Tuning a nanobody against a Vibrio DUF386 protein

The nanobody covers a patch of strands and loops on a DUF386 domain-containing protein from Vibrio. The surface combines an acidic loop, several hydrophobic side chains on the strands, and nearby prolines.

Target sequence: MIFGHISQPDKCVIPASILTALEFLTSRDLDNLETGRHDINGDLMFVNVMSFDTAHEDEKLAEVHKEYIDLQVLIHGEEKIQFALKSQQHIAETEYNANDDFYLVSSMDSPSSLALTPGCFAVFFPEQPHKPGCCLQLPQHIKKAVVKIHKTLLS

Starting nanobody: DVQLVESGGGLVQAGGSLRLSCAASGFTFSKYYMYWGRQAPGKGREWVSGISRNGNKTYYADSVKGRFTISRDNAKNTLYLQMNNLKPEDTALYYCARATVRSYSFAYWGQGTQVTVSS

Predicted complex (target, then binder):
Amino acid sequence: MIFGHISQPDKCVIPASILTALEFLTSRDLDNLETGRHDINGDLMFVNVMSFDTAHEDEKLAEVHKEYIDLQVLIHGEEKIQFALKSQQHIAETEYNANDDFYLVSSMDSPSSLALTPGCFAVFFPEQPHKPGCCLQLPQHIKKAVVKIHKTLLS
Amino acid sequence: DVQLVESGGGLVQAGGSLRLSCAASGFTFSKYYMYWGRQAPGKGREWVSGISRNGNKTYYADSVKGRFTISRDNAKNTLYLQMNNLKPEDTALYYCARATVRSYSFAYWGQGTQVTVSS
């Protein structure tokens, strides 16, 4: 997991493929970036821009990815993301969805929380459970970009 | 099918009170947090209040704290919003809603009930 701000990324610890994704986003007017998919390198690297309402963490299940790295960037609003270290003790609640590269888990061992404001980003690697889209108190409408980076792009 | 049907709206003078109801069906009501949101004409949707599964935790927007009270009756599958000391700025279409378990999924919400507060 990596946590930072798009205005001041720590380039010495961030892999080159993730820096490429950050540069794609910082070269654009994020407030006006259209919702939907934007390709950077076909299916190897693409952005999903989305708007939705956050929900209370108790209502949600954590996600796990197998093939893609998530670079999650908050554009508007406030978001809490819970996460944990990868563990074989995390029990799948759902079958793996190969089309969208995820499955859901019922709980996370010793979870930690990130509080994101606009421009904050978080990176989650394959097998790292994370629960994005959580509210702090009440649901809030947010806009975010989620860059999917295929794990083969890590050097 | 998830169904949420709001009622109890109307025209009220400033300082007055209204009680909104939301009848829920098509899911196990007691297993979900429930919420009230509102949308004023020409404005985006605003979340107003939320309540935990058994009602022991309640949440309010700062604009309504001390004036509104959320409650639920799990035996009747019904969500309530008691609105006291109403102000013209409370004029809106009020919705009840339920969130989903997947991140990036939309919450379910009803068609809404209109509340109009005259000065």

All structures and binding outcomes here are computed rather than measured. Each step mutates the parent sequence, meaning the best design so far, and numbering is sequential along each chain, with no antibody scheme.

In step 1, the Y33T+R53G variant wins on predicted affinity by a wide margin and becomes the parent sequence. In CDR1, Tyr33 lies against target His56, Asp58 and Glu59, whereas the smaller Thr33 hydrogen bonds to Glu59 through both backbone and side chain. In CDR2, Gly53 gives up the arginine's bond to the target Asp58 backbone. Binder Tyr35 also switches its hydrogen bond from target Glu59 to the His56 backbone. Less bulk may let the acidic loop settle in, though this step cannot apportion credit.

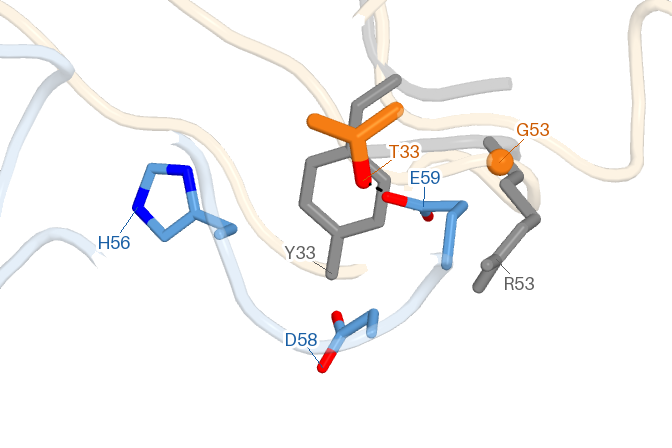
Y33T+R53G beside target His56, Asp58 and Glu59, with old side chains gray, new ones orange and target residues blue. The close-ups each come from a single predicted structure, whose polar contacts are dashed; the discussion ignores those that don't recur across predictions.

In step 2, the G53R mutation loosens predicted binding. Glycine has no steady contact, while arginine regains target Asp58 and forms a salt bridge with Glu59. Binder Tyr32, however, comes off Glu59. Alongside Thr33, then, glycine is favored, even though arginine's charge looks ideal for this loop.

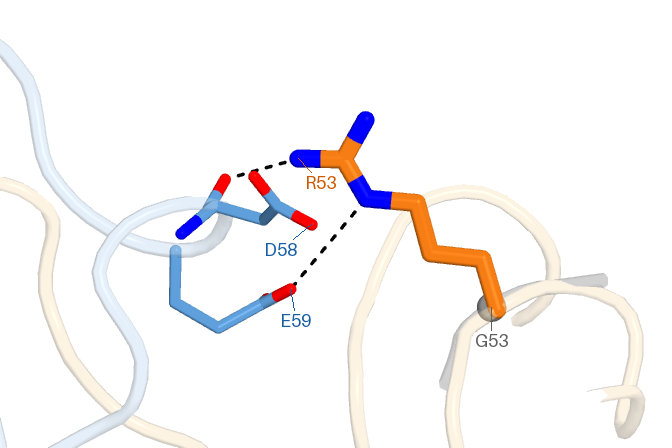
G53R beside target Asp58 and Glu59.

Step 3 is K31H+G50I, and the consequence is a large loss in modelled binding. Binder Lys31 and Gly50 only graze target Glu59 and Leu138, respectively, and the variant cannot be placed reliably. Isoleucine may not fit where glycine sits, but neither mutation is tested alone.

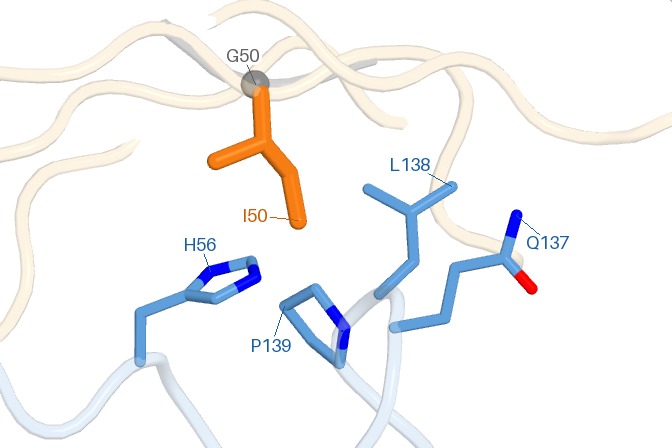
G50I, overlaid on the parent's pose, near target His56, Gln137, Leu138 and Pro139.

For T33N+S103T, step 4, the interface is predicted to bind far worse. Binder Asn33 trades the side-chain bond to target Glu59 for one to Asp58. In CDR3, Thr103 still touches target Pro132 but loses serine's bond to its backbone. Binder Tyr35 also loses the target His56 backbone, so these modest swaps seem to disturb a wider network.

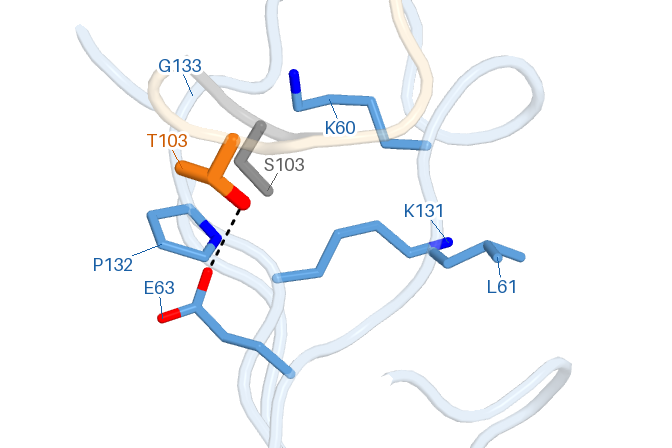
S103T among target Lys60, Leu61, Glu63 and Pro132.

In step 5, Y35S+S105T makes for a far worse predicted binder, with no dependable pose. Binder Tyr35 hydrogen bonds to target His56 and rests against both it and Pro139, while binder Ser105 has no steady partner. That points to the lost tyrosine without isolating it.

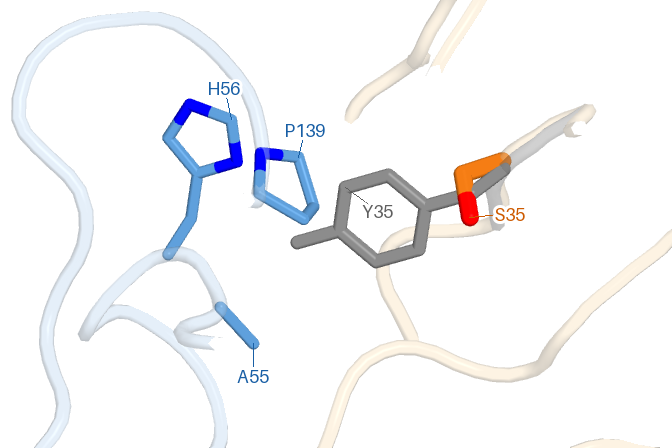
Y35S, overlaid on the parent's pose, near target Ala55, His56 and Pro139.

In step 6, the Y35F variant loses heavily on predicted affinity, and its placement is again uncertain. Phenylalanine keeps the ring and removes only the hydroxyl, which suggests that the hydrogen bonds to target His56 are central to this position's role.

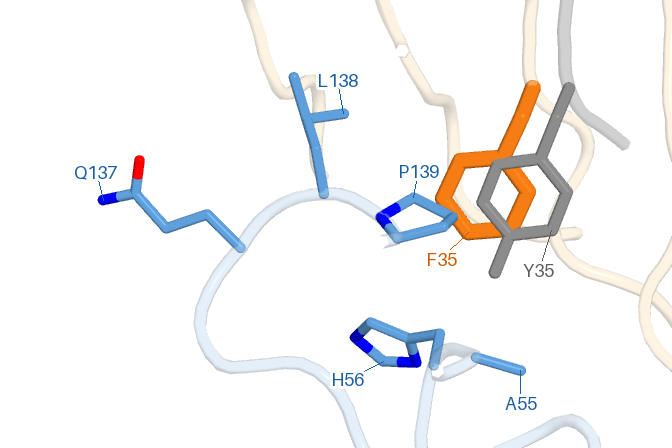
Y35F near target Ala55, His56, Leu138 and Pro139.

In step 7, the Y104R mutation roughly preserves predicted binding and is not carried forward. Binder Arg104 keeps tyrosine's contacts with target Met50 and Phe52 but drops Pro132. Its long aliphatic stem can plausibly cover this hydrophobic patch in place of a ring.

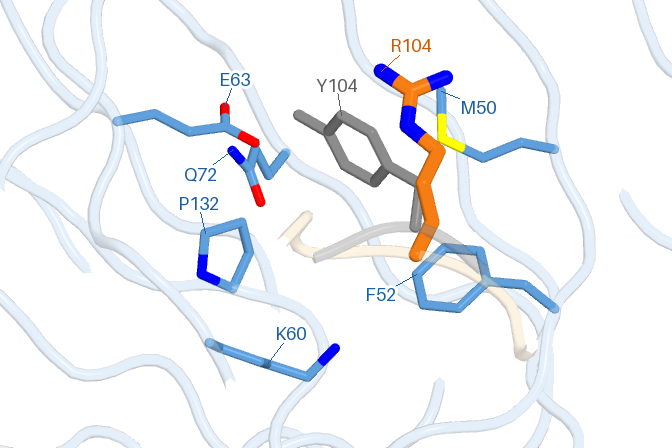
Y104R among target Met50, Phe52, Gln72 and Pro132.

Step 8, R102K, brings a loss in modelled binding. Binder Lys102 still rests on target Phe102 and Leu104, but arginine's salt bridge to Glu63 and backbone bond to Lys60 disappear. Binder Ser103 also leaves target Pro132. The charge is unchanged, so arginine's reach and forked tip probably matter.

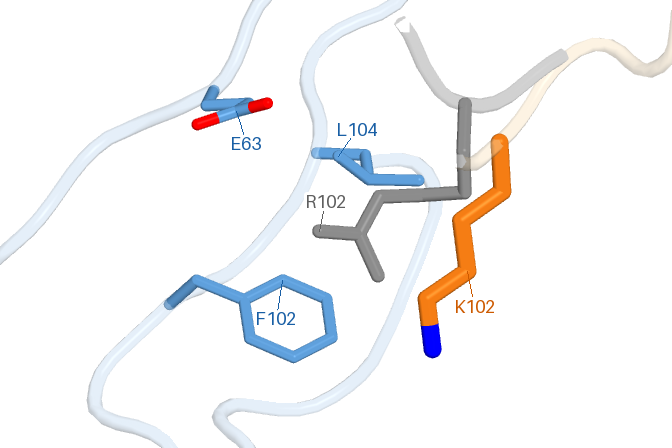
R102K beside target Glu63, Phe102 and Leu104.

With Y35T in step 9, the interface is expected to bind far worse, and no reliable pose emerges. Threonine has a hydroxyl but is presumably too short to deliver it to target His56. Together with Y35F, this argues that both ring and hydroxyl are needed.

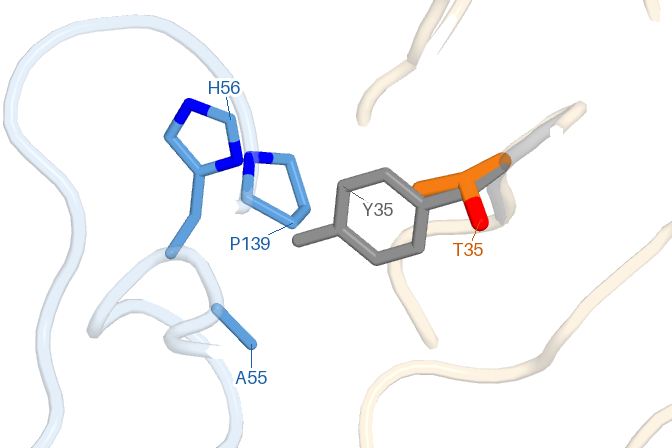
Y35T, overlaid on the parent's pose, near target Ala55, His56 and Pro139.

In step 10, S103L+Y104V makes for a worse predicted binder. Binder Leu103 reaches target Phe52 but loses serine's bond to Pro132. Binder Val104 only brushes Phe52, where tyrosine covers it along with Met50 and Pro132. New hydrogen bonds to target Asp53 and Lys60 apparently do not compensate.

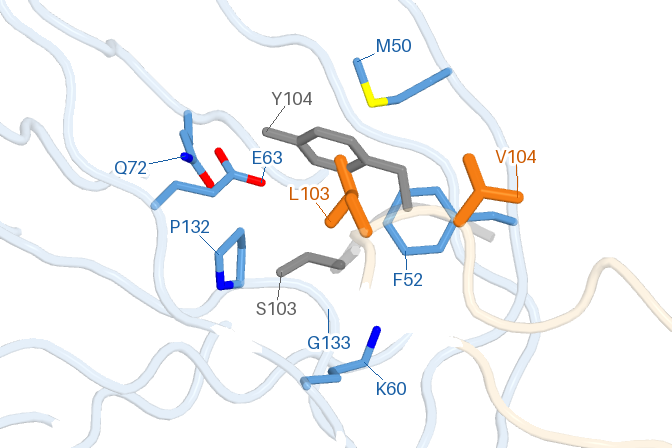
S103L+Y104V among target Met50, Phe52, Lys60 and Pro132.

In step 11, the T33W variant loses on predicted affinity. Tryptophan replaces threonine's side-chain bond to target Glu59 with bonds to His56 and Asp58, and presses against His56 and Glu59. Meanwhile binder Tyr35 and Tyr59 both lose their packing on His56, so the large ring seems to displace useful neighbors.

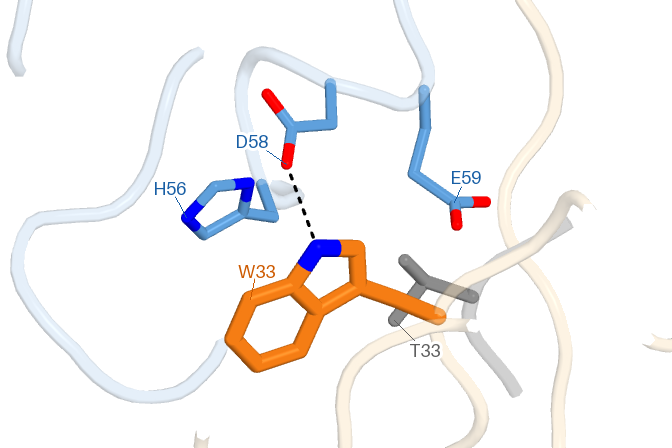
T33W beside target His56, Asp58 and Glu59.

In step 12, the A99F mutation tightens predicted binding and joins the parent sequence. In CDR3, Ala99 hardly reaches target Ala55, while Phe99 nestles against Asp53, Ala55 and Pro139. The ring likely fills underused space, although binder Phe106 loses its own contact with Ala55. Binder Ser103 trades its hydrogen bond to target Pro132 for one to Glu63, and binder Ser105 gains one to target Lys60.

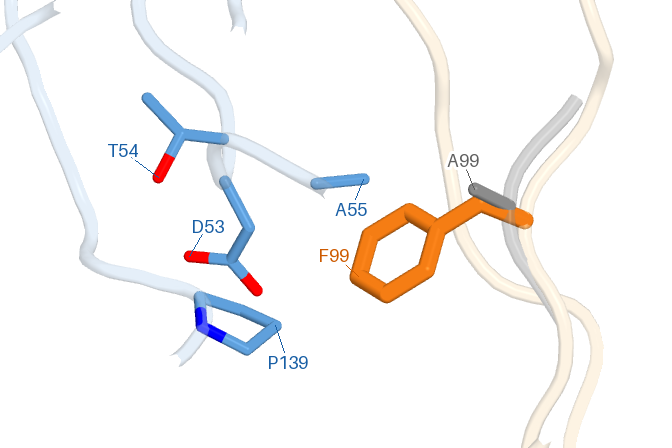
A99F among target Asp53, Thr54, Ala55 and Pro139.

Step 13 is Y104W+S105Q, and the result is a large loss in modelled binding. Binder Trp104 keeps target Met50 and Phe52 and adds Glu63, but loses Pro132, Lys144 and tyrosine's hydrogen bond to Gln72. Binder Gln105 drops the bond to target Lys60, and binder Tyr35 loses part of its hold on target His56. Either mutation could be responsible.

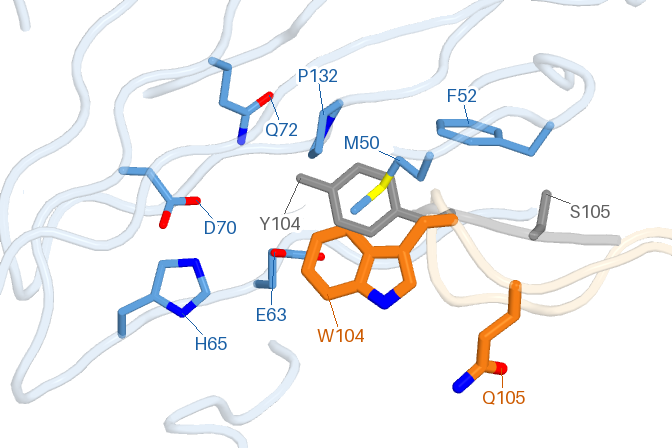
Y104W+S105Q among target Met50, Phe52, Glu63 and Gln72.

For Y32I+R102M, step 14, the interface is predicted to bind worse. Binder Ile32 retains little of tyrosine's contact with target Glu59. Binder Met102 keeps target Lys60 and Leu104 but loses Phe102 and the Glu63 salt bridge. This echoes R102K, though the CDR1 change may contribute.

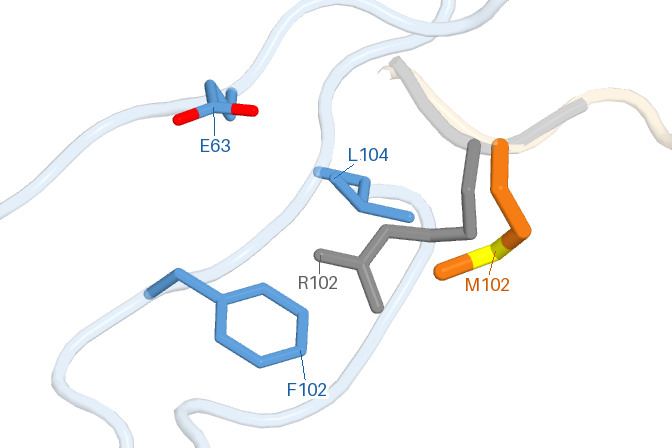
R102M beside target Glu63, Phe102 and Leu104.

In step 15, V101K+S103H makes for a far worse predicted binder. Binder Val101 pairs backbone to backbone with target Leu61, whereas Lys101 lies against Glu59 instead. Binder His103 keeps target Glu63 but moves from Lys60 and Pro132 to Phe102 and Leu104. Binder Arg102 loses both its salt bridge and its backbone bond, suggesting that CDR3 has slipped out of position.

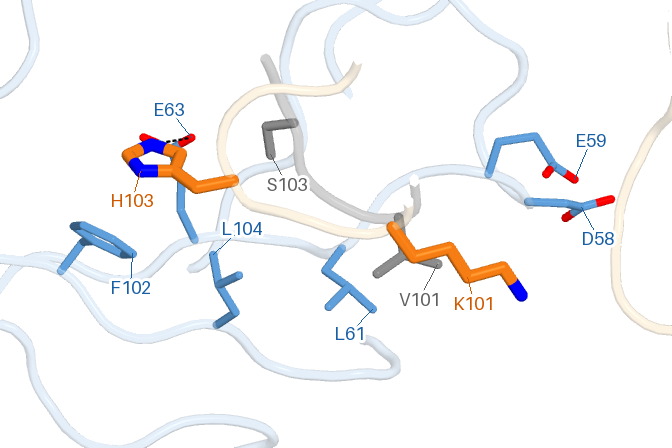
V101K+S103H, with the parent overlaid on the new pose, near target Glu59, Leu61, Glu63, Phe102 and Leu104.

The best design overall is Y33T+R53G+A99F. It is predicted to bind far better than the start, with moderate confidence in the modelled interface.

Final nanobody: DVQLVESGGGLVQAGGSLRLSCAASGFTFSKYTMYWGRQAPGKGREWVSGISGNGNKTYYADSVKGRFTISRDNAKNTLYLQMNNLKPEDTALYYCARFTVRSYSFAYWGQGTQVTVSS

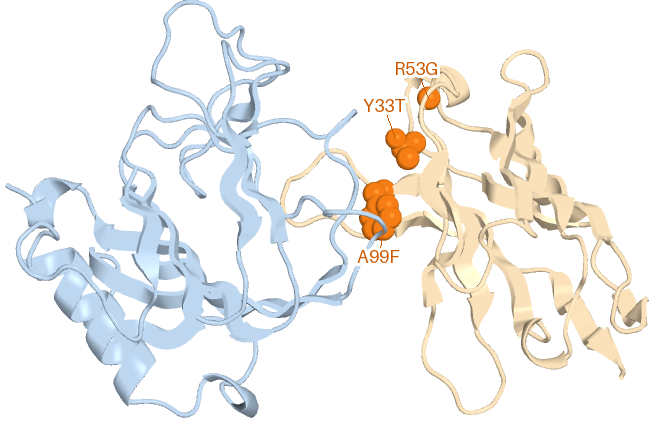
The whole final complex, with the target pale blue, the binder pale orange and the side chains changed by Y33T+R53G+A99F as orange spheres.

At the target's acidic loop, the predictions favor a binder with Tyr35 presenting both ring and hydroxyl to target His56, a small Thr33 bonding to target Glu59, and glycine at position 53. Framework Arg45 and Trp47 hold target Asp53, though neither is varied here.

In CDR3, they favor an aromatic Phe99 against target Ala55 and Pro139, and Arg102 reaching target Glu63. Binder position 104 seems to need enough length to cover target Met50 and Phe52, which tyrosine or arginine supplies. Keeping binder Gly50, Val101 and Ser103 looks prudent, although that evidence comes from paired mutations. The predictions argue against replacing Tyr35 or Arg102, or adding bulk at binder positions 33 and 53, where new contacts come at the expense of existing ones.